User: The target is the transcription regulator AsnC/Lrp ligand binding domain-containing protein.

Target sequence: MITAIVLISADVHQIPETAQAVADVPGVAEVYSCAGDVDLIAKVRVRDHEQIAEVVTNQINRIPGVTHTATHIAFRSYSSADTEATFSLGE

Starting minibinder: SNFEGLLRFLDEWARENAPEMLRNARSEAERRIIEDFMREHAGAEGEEKVRIFKDFIRRMAAQ

Expert: The structures and binding outcomes here are all predictions, with no experimental measurements behind them.

User: The first round puts isoleucine in place of Glu20, a residue in the binder's helix 1 with no steady target contact. Good idea or bad idea for binding?

Expert: Neither, really. Predicted binding holds steady. Ile20 meets the target's Glu84, but the pose shifts and the binder's Trp13 loses target Ala74, so gain and loss may cancel. The starting design remains the baseline.

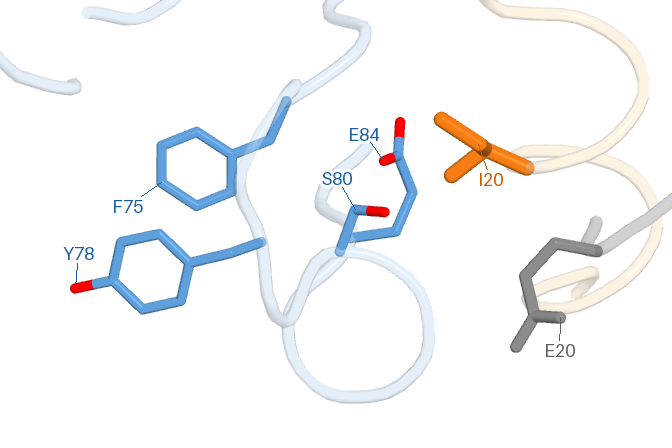
Isoleucine (orange) in place of Glu20 (gray), with target Phe75, Tyr78, Ser80 and Glu84 in blue. These views use one predicted model apiece and draw its polar contacts as dashes; the text goes by what most predictions agree on, which may be fewer bonds.

User: The binder's Gly5, in helix 1, just grazes target Tyr32. Does serine in its place push affinity up or down?

Expert: Neither direction, the predictions suggest. The pose shifts, yet Ser5 still only grazes Tyr32, so its hydroxyl seems to add little. Glycine stays.

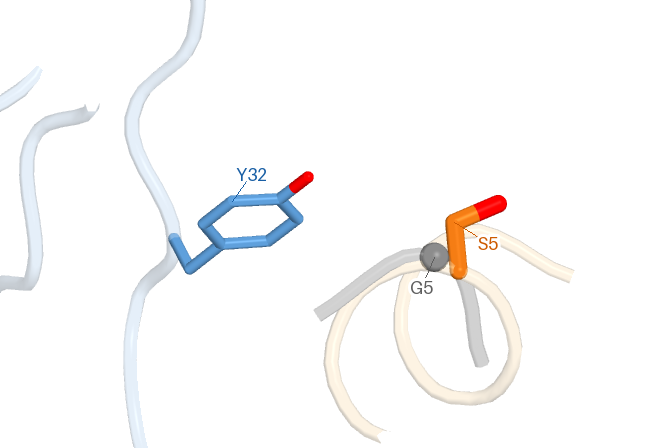
Serine in place of Gly5, beside target Tyr32.

User: Does aspartate in place of that same Gly5 strengthen binding?

Expert: No, modelled binding stays about the same. Asp5 also just brushes target Tyr32, suggesting a position too peripheral for these small side chains to matter. The baseline is unchanged.

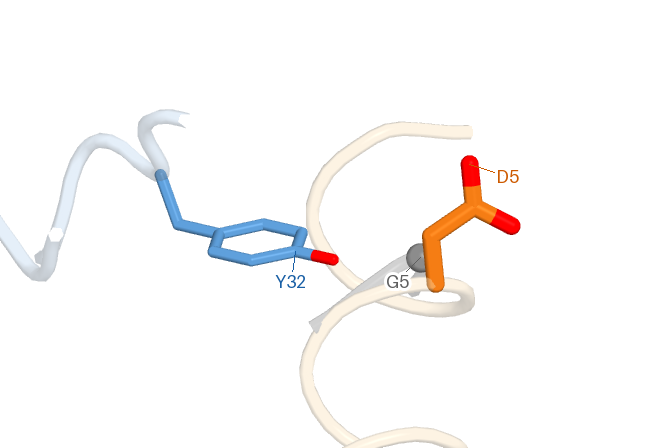
Aspartate in place of Gly5, beside target Tyr32.

User: The binder's Phe9, in helix 1, rests against target Ile5 and Lys43. Is it correct that methionine in its place outperforms the baseline?

Expert: Correct; it is predicted to bind better and becomes the baseline. Met9 lies against the target's strand residues Glu30, Tyr32 and Lys43. The pose shifts, and binder Asn2 gains a hydrogen bond to the backbone of target Ser33. A flexible hydrophobic chain probably follows this surface better than a rigid ring.

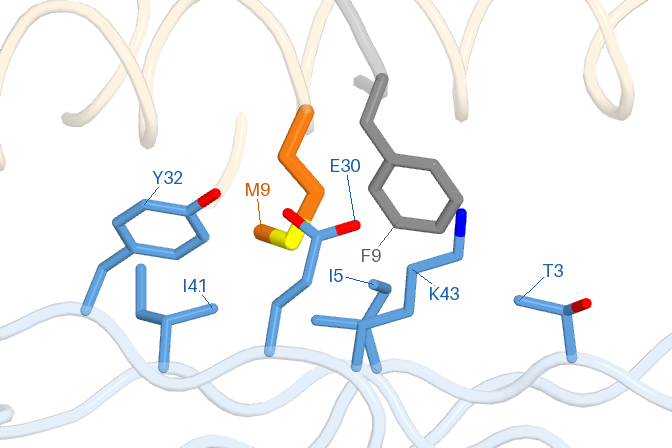
Methionine in place of Phe9, with target Ile5, Glu30, Tyr32 and Lys43.

User: Asn2, at the start of the binder's helix 1, now touches target Tyr32 and hydrogen-bonds to Ser33's side chain and backbone. Is binding preserved, improved or reduced with isoleucine in its place?

Expert: Reduced, by prediction. The variant cannot be placed reliably on the target, so its contacts are unknown. A branched hydrophobic side chain may suit this polar spot poorly. Asn2 stays.

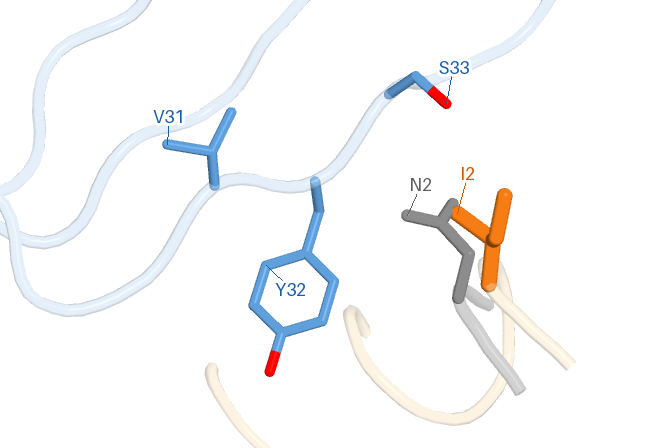
Isoleucine in place of Asn2, with target Val31, Tyr32 and Ser33.

User: The binder's Leu6, in helix 1, sits against target Tyr32 and Ile41. True or false: isoleucine in its place strengthens binding.

Expert: False; predicted binding gets weaker, and no dependable pose emerges. Isoleucine branches closer to the backbone, which may spoil the fit or strain the helix. Leu6 is kept.

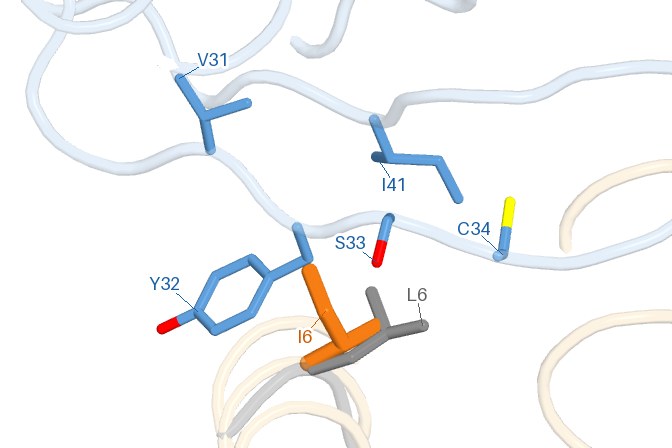
Isoleucine in place of Leu6, overlaid on the earlier design's pose, with target Tyr32, Cys34 and Ile41.

User: Next is glutamate in place of Met21, in the binder's helix 1, which has no steady target contact in this baseline. Good idea or bad idea?

Expert: Good idea; predicted affinity rises sharply, making this the new baseline. Glu21 lies against target His72 and hydrogen-bonds to it. Elsewhere, binder Phe56 reaches that histidine, and binder Lys54 gains contact with target Cys34 and Asp39. A carboxylate can accept a hydrogen bond from histidine's ring, which plausibly anchors this end of the helix.

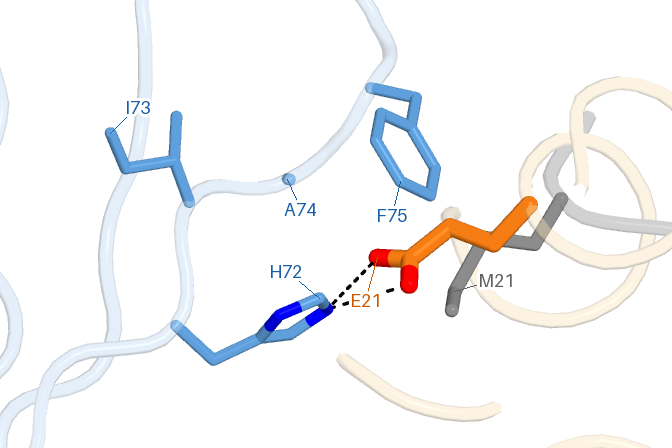
Glutamate in place of Met21, with target His72, Ile73, Ala74 and Phe75.

User: The binder's Glu20 now leans on target Arg76. Would aspartate in its place move affinity up or down?

Expert: Neither direction, as modelled. Asp20 only skims target Phe75, Arg76 and Ser77, while binder Glu21 gains a hydrogen bond to Phe75's backbone. With isoleucine also making little difference, position 20 looks tolerant. Glu20 stays.

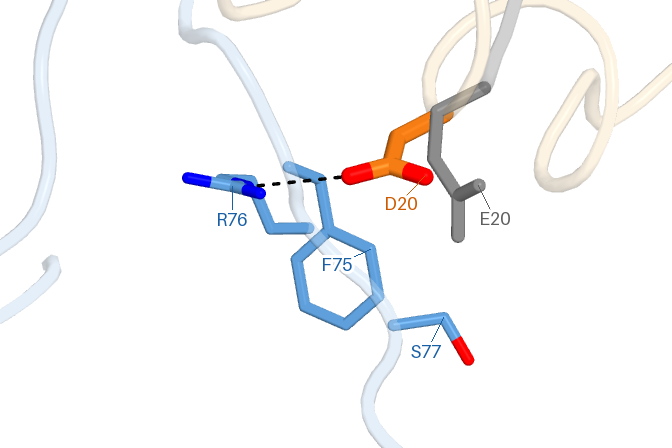
Aspartate in place of Glu20, with target Phe75, Arg76 and Ser77.

User: The binder's Asn17, in helix 1, touches Ala74 in a target loop. Does glutamate in its place strengthen binding?

Expert: Yes, predicted binding strengthens greatly, and Glu17 joins the baseline. It has no steady target contact itself. The binder's Met9 trades target Glu30 and Lys43 for Ile5, and its Phe53 gains target Ile41. Its Lys54 loses a salt bridge to target Asp37 but hydrogen-bonds to the backbone of Ala35.

These contacts don't clearly explain so large a gain. Longer-range attraction to target Arg76 or a steadier helix might contribute.

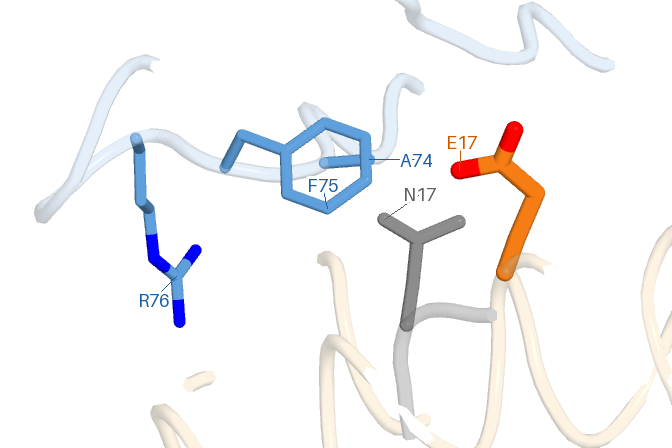
Glutamate in place of Asn17, with target Ala74, Phe75 and Arg76.

User: Is it correct that aspartate in place of the binder's Glu17, which has no steady partner, outperforms the baseline?

Expert: Incorrect; computed performance is on par. Asp17 makes only glancing contact with target Arg76. Negative charge may matter more here than side-chain length. Glu17 is retained.

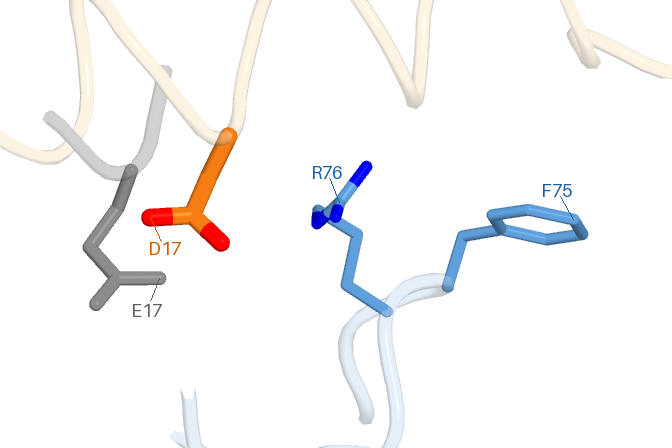
Aspartate in place of Glu17, with target Phe75 and Arg76.

User: In the binder's helix 3, Phe53 presses against target Ile5 and Ile41. Is binding preserved, improved or reduced with tryptophan in its place?

Expert: Greatly reduced in the prediction, with no trustworthy placement on the target. Phenylalanine seems well sized for these hydrophobic strand residues, and the larger double ring probably lacks room. Phe53 stays.

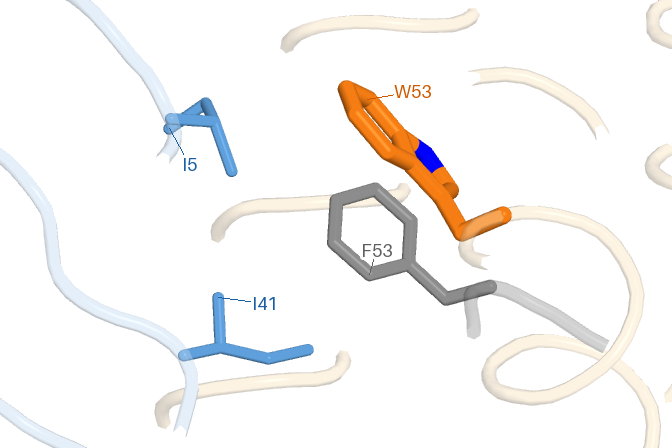
Tryptophan in place of Phe53, with target Ile5 and Ile41.

User: The binder's Met60, also in helix 3, contacts target His72. True or false: glutamine in its place strengthens binding.

Expert: False; modelled binding gets much weaker, and the pose is uncertain. Glutamine is similar in length but polar, so methionine's nonpolar surface against the histidine ring may be what counts. Met60 is kept.

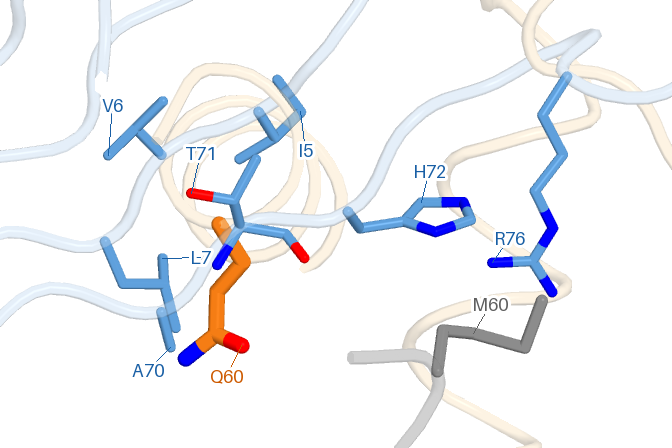
Glutamine in place of Met60, overlaid on the earlier design's pose, with target Ile5, Leu7 and His72.

User: This round puts phenylalanine in place of Trp13, which reaches from the binder's helix 1 to target Thr3, Ile5 and Ala74. Good idea or bad idea?

Expert: Bad idea by prediction; binding drops. Phe13 only brushes target Ile5 and His72. Binder Glu17 takes over contact with target Ala74 from binder Glu21 and hydrogen-bonds to the target backbone at Phe75 and Arg76. That apparently cannot make up for the smaller ring's lost coverage, so Trp13 stays.

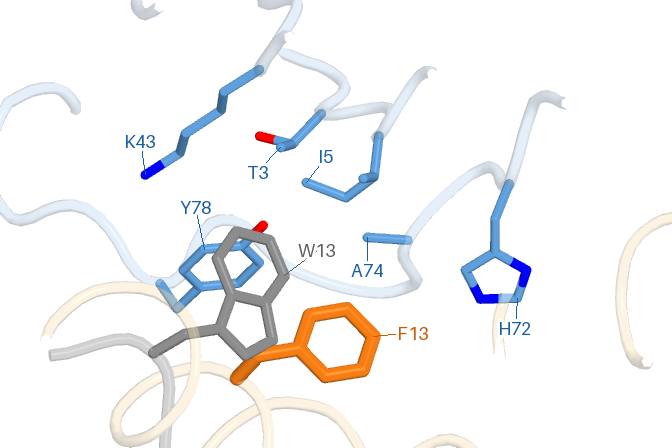
Phenylalanine in place of Trp13, with target Thr3, Ile5, His72 and Ala74.

User: The binder's Leu6 still touches target Tyr32 and Ile41. On the current baseline, does isoleucine in its place push affinity up or down?

Expert: Down, by a large predicted margin. Ile6 keeps Tyr32 but loses Ile41, and the pose shifts. Binder Met9 gains target Ile41 and Lys43, and binder Glu12 forms a salt bridge with that lysine. However, the binder's Trp13 loses target Ala74, its Phe53 loses target Ile41, and its Glu21 loses the hydrogen bond to target His72.

Leucine's shape seems to help seat the whole interface, and it stays.

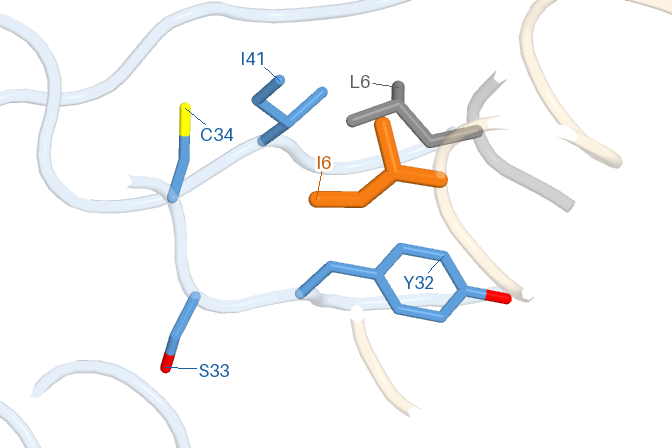
Isoleucine in place of Leu6, with target Tyr32, Ser33, Cys34 and Ile41.

User: The binder's Met9 now lies against target Ile5 and Tyr32. Does restoring phenylalanine in its place strengthen binding?

Expert: No, computed binding gets weaker. Phe9 keeps both contacts and adds target Lys43. Binder Trp13 trades target Thr3 for His72, while binder Glu17 replaces Glu21 against target Ala74 and hydrogen-bonds to the backbone of target Phe75. The rigid ring may nudge its neighbors into a poorer arrangement. Met9 stays, favored in both backgrounds.

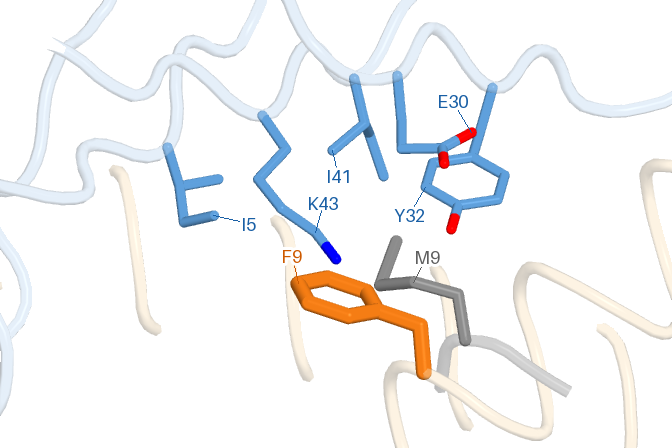
Phenylalanine in place of Met9, with target Ile5, Tyr32 and Lys43.

User: The binder's Glu21 touches target His72 and Ala74 and hydrogen-bonds to the histidine. Is it correct that methionine back in its place outperforms the baseline?

Expert: Incorrect; it is predicted to underperform by a wide margin. Met21 touches target His72 and Phe75 without the hydrogen bond. Target Arg76 gains a salt bridge with binder Glu16 and contact with binder Glu17, while binder Trp13 loses target Thr3. The reversal supports the idea that this position needs a polar partner for His72. Glu21 is kept.

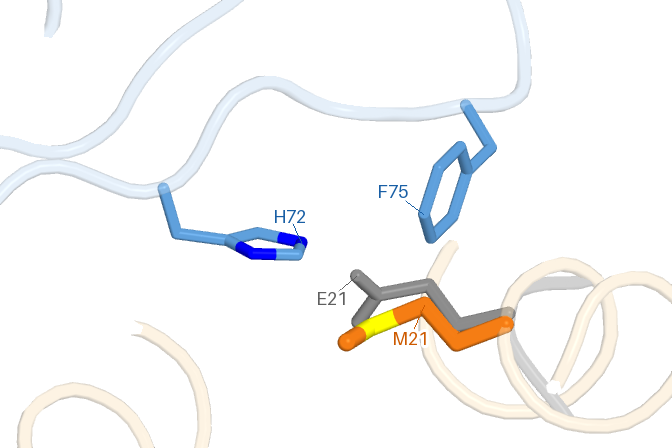
Methionine in place of Glu21, with the earlier binder overlaid on the new pose beside target His72 and Phe75.

User: The binder's Asn2 hydrogen-bonds to the side chain and backbone of target Ser33. Is binding preserved, improved or reduced with serine in its place?

Expert: Preserved, according to the prediction. Ser2 only skims target Tyr32 and Ser33, so those hydrogen bonds appear dispensable in this baseline. Isoleucine's earlier penalty may owe more to its bulk or hydrophobicity. Asn2 remains.

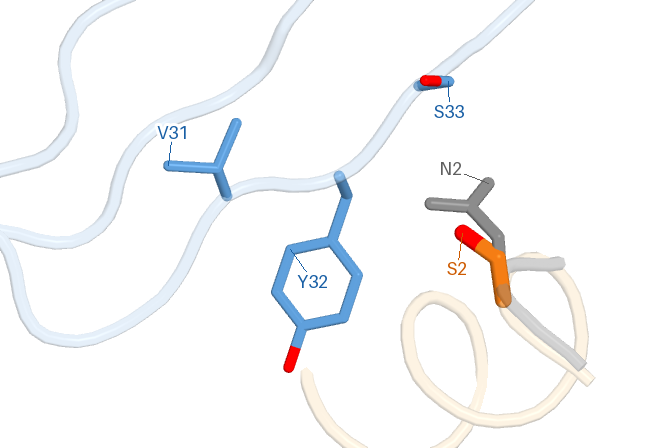
Serine in place of Asn2, with target Val31, Tyr32 and Ser33.

User: True or false: methionine in place of the binder's Trp13, which covers target Thr3, Ile5 and Ala74, strengthens binding.

Expert: False; expected binding is far weaker. Met13 makes no lasting target contact, binder Glu21 loses target Ala74, and binder Phe53 loses target Ile41. Together with the milder loss for phenylalanine, this suggests a need for a broad aromatic surface. Trp13 stays.

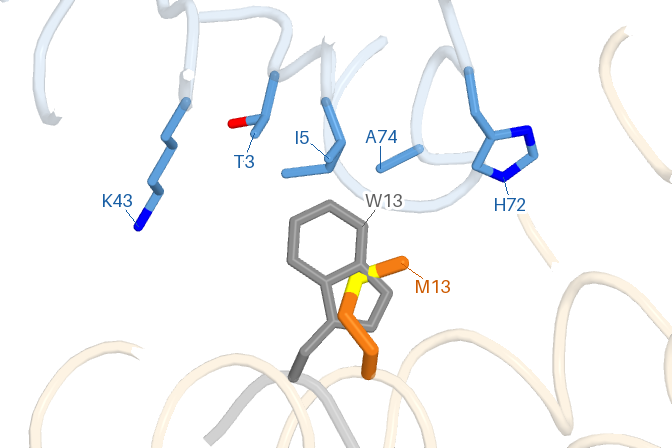
Methionine in place of Trp13, with target Thr3, Ile5, His72 and Ala74.

User: Which design comes out best overall?

Expert: The one with methionine in place of Phe9, glutamate in place of Asn17 and glutamate in place of Met21. It is predicted to bind far better than the starting design, with a confidently modelled interface.

Final sequence: SNFEGLLRMLDEWAREEAPEELRNARSEAERRIIEDFMREHAGAEGEEKVRIFKDFIRRMAAQ

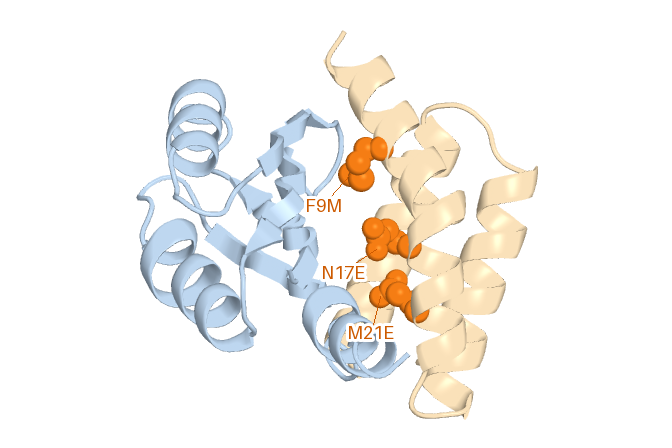
The whole final complex, with the target pale blue, the binder pale orange and the substituted Met9, Glu17 and Glu21 side chains as orange spheres.

User: What does this target want from a binder?

Expert: The predictions favor closely fitted hydrophobic side chains over the target's strand residues Ile5, Leu7, Tyr32 and Ile41. On the binder's helix 1, that means leucine at 6, flexible methionine at 9 and broad tryptophan at 13. Helix 3 supplies Phe53 and Ile57, with Met60 against target His72.

Around that core, they favor binder Glu21 as a hydrogen-bond partner for the same histidine, and an acidic residue at 17. Binder Lys54 hydrogen-bonds to the target's loop backbone at Ala35 and Val38, and binder Arg58 forms a salt bridge with target Asp37, though no substitution tests these two or Ile57.

Binder positions 5 and 20 tolerate the substitutions tried, and position 2 accepts asparagine or serine. The predictions argue against isoleucine at 2 or 6, phenylalanine at 9, smaller side chains at 13, methionine at 21, tryptophan at 53 and glutamine at 60.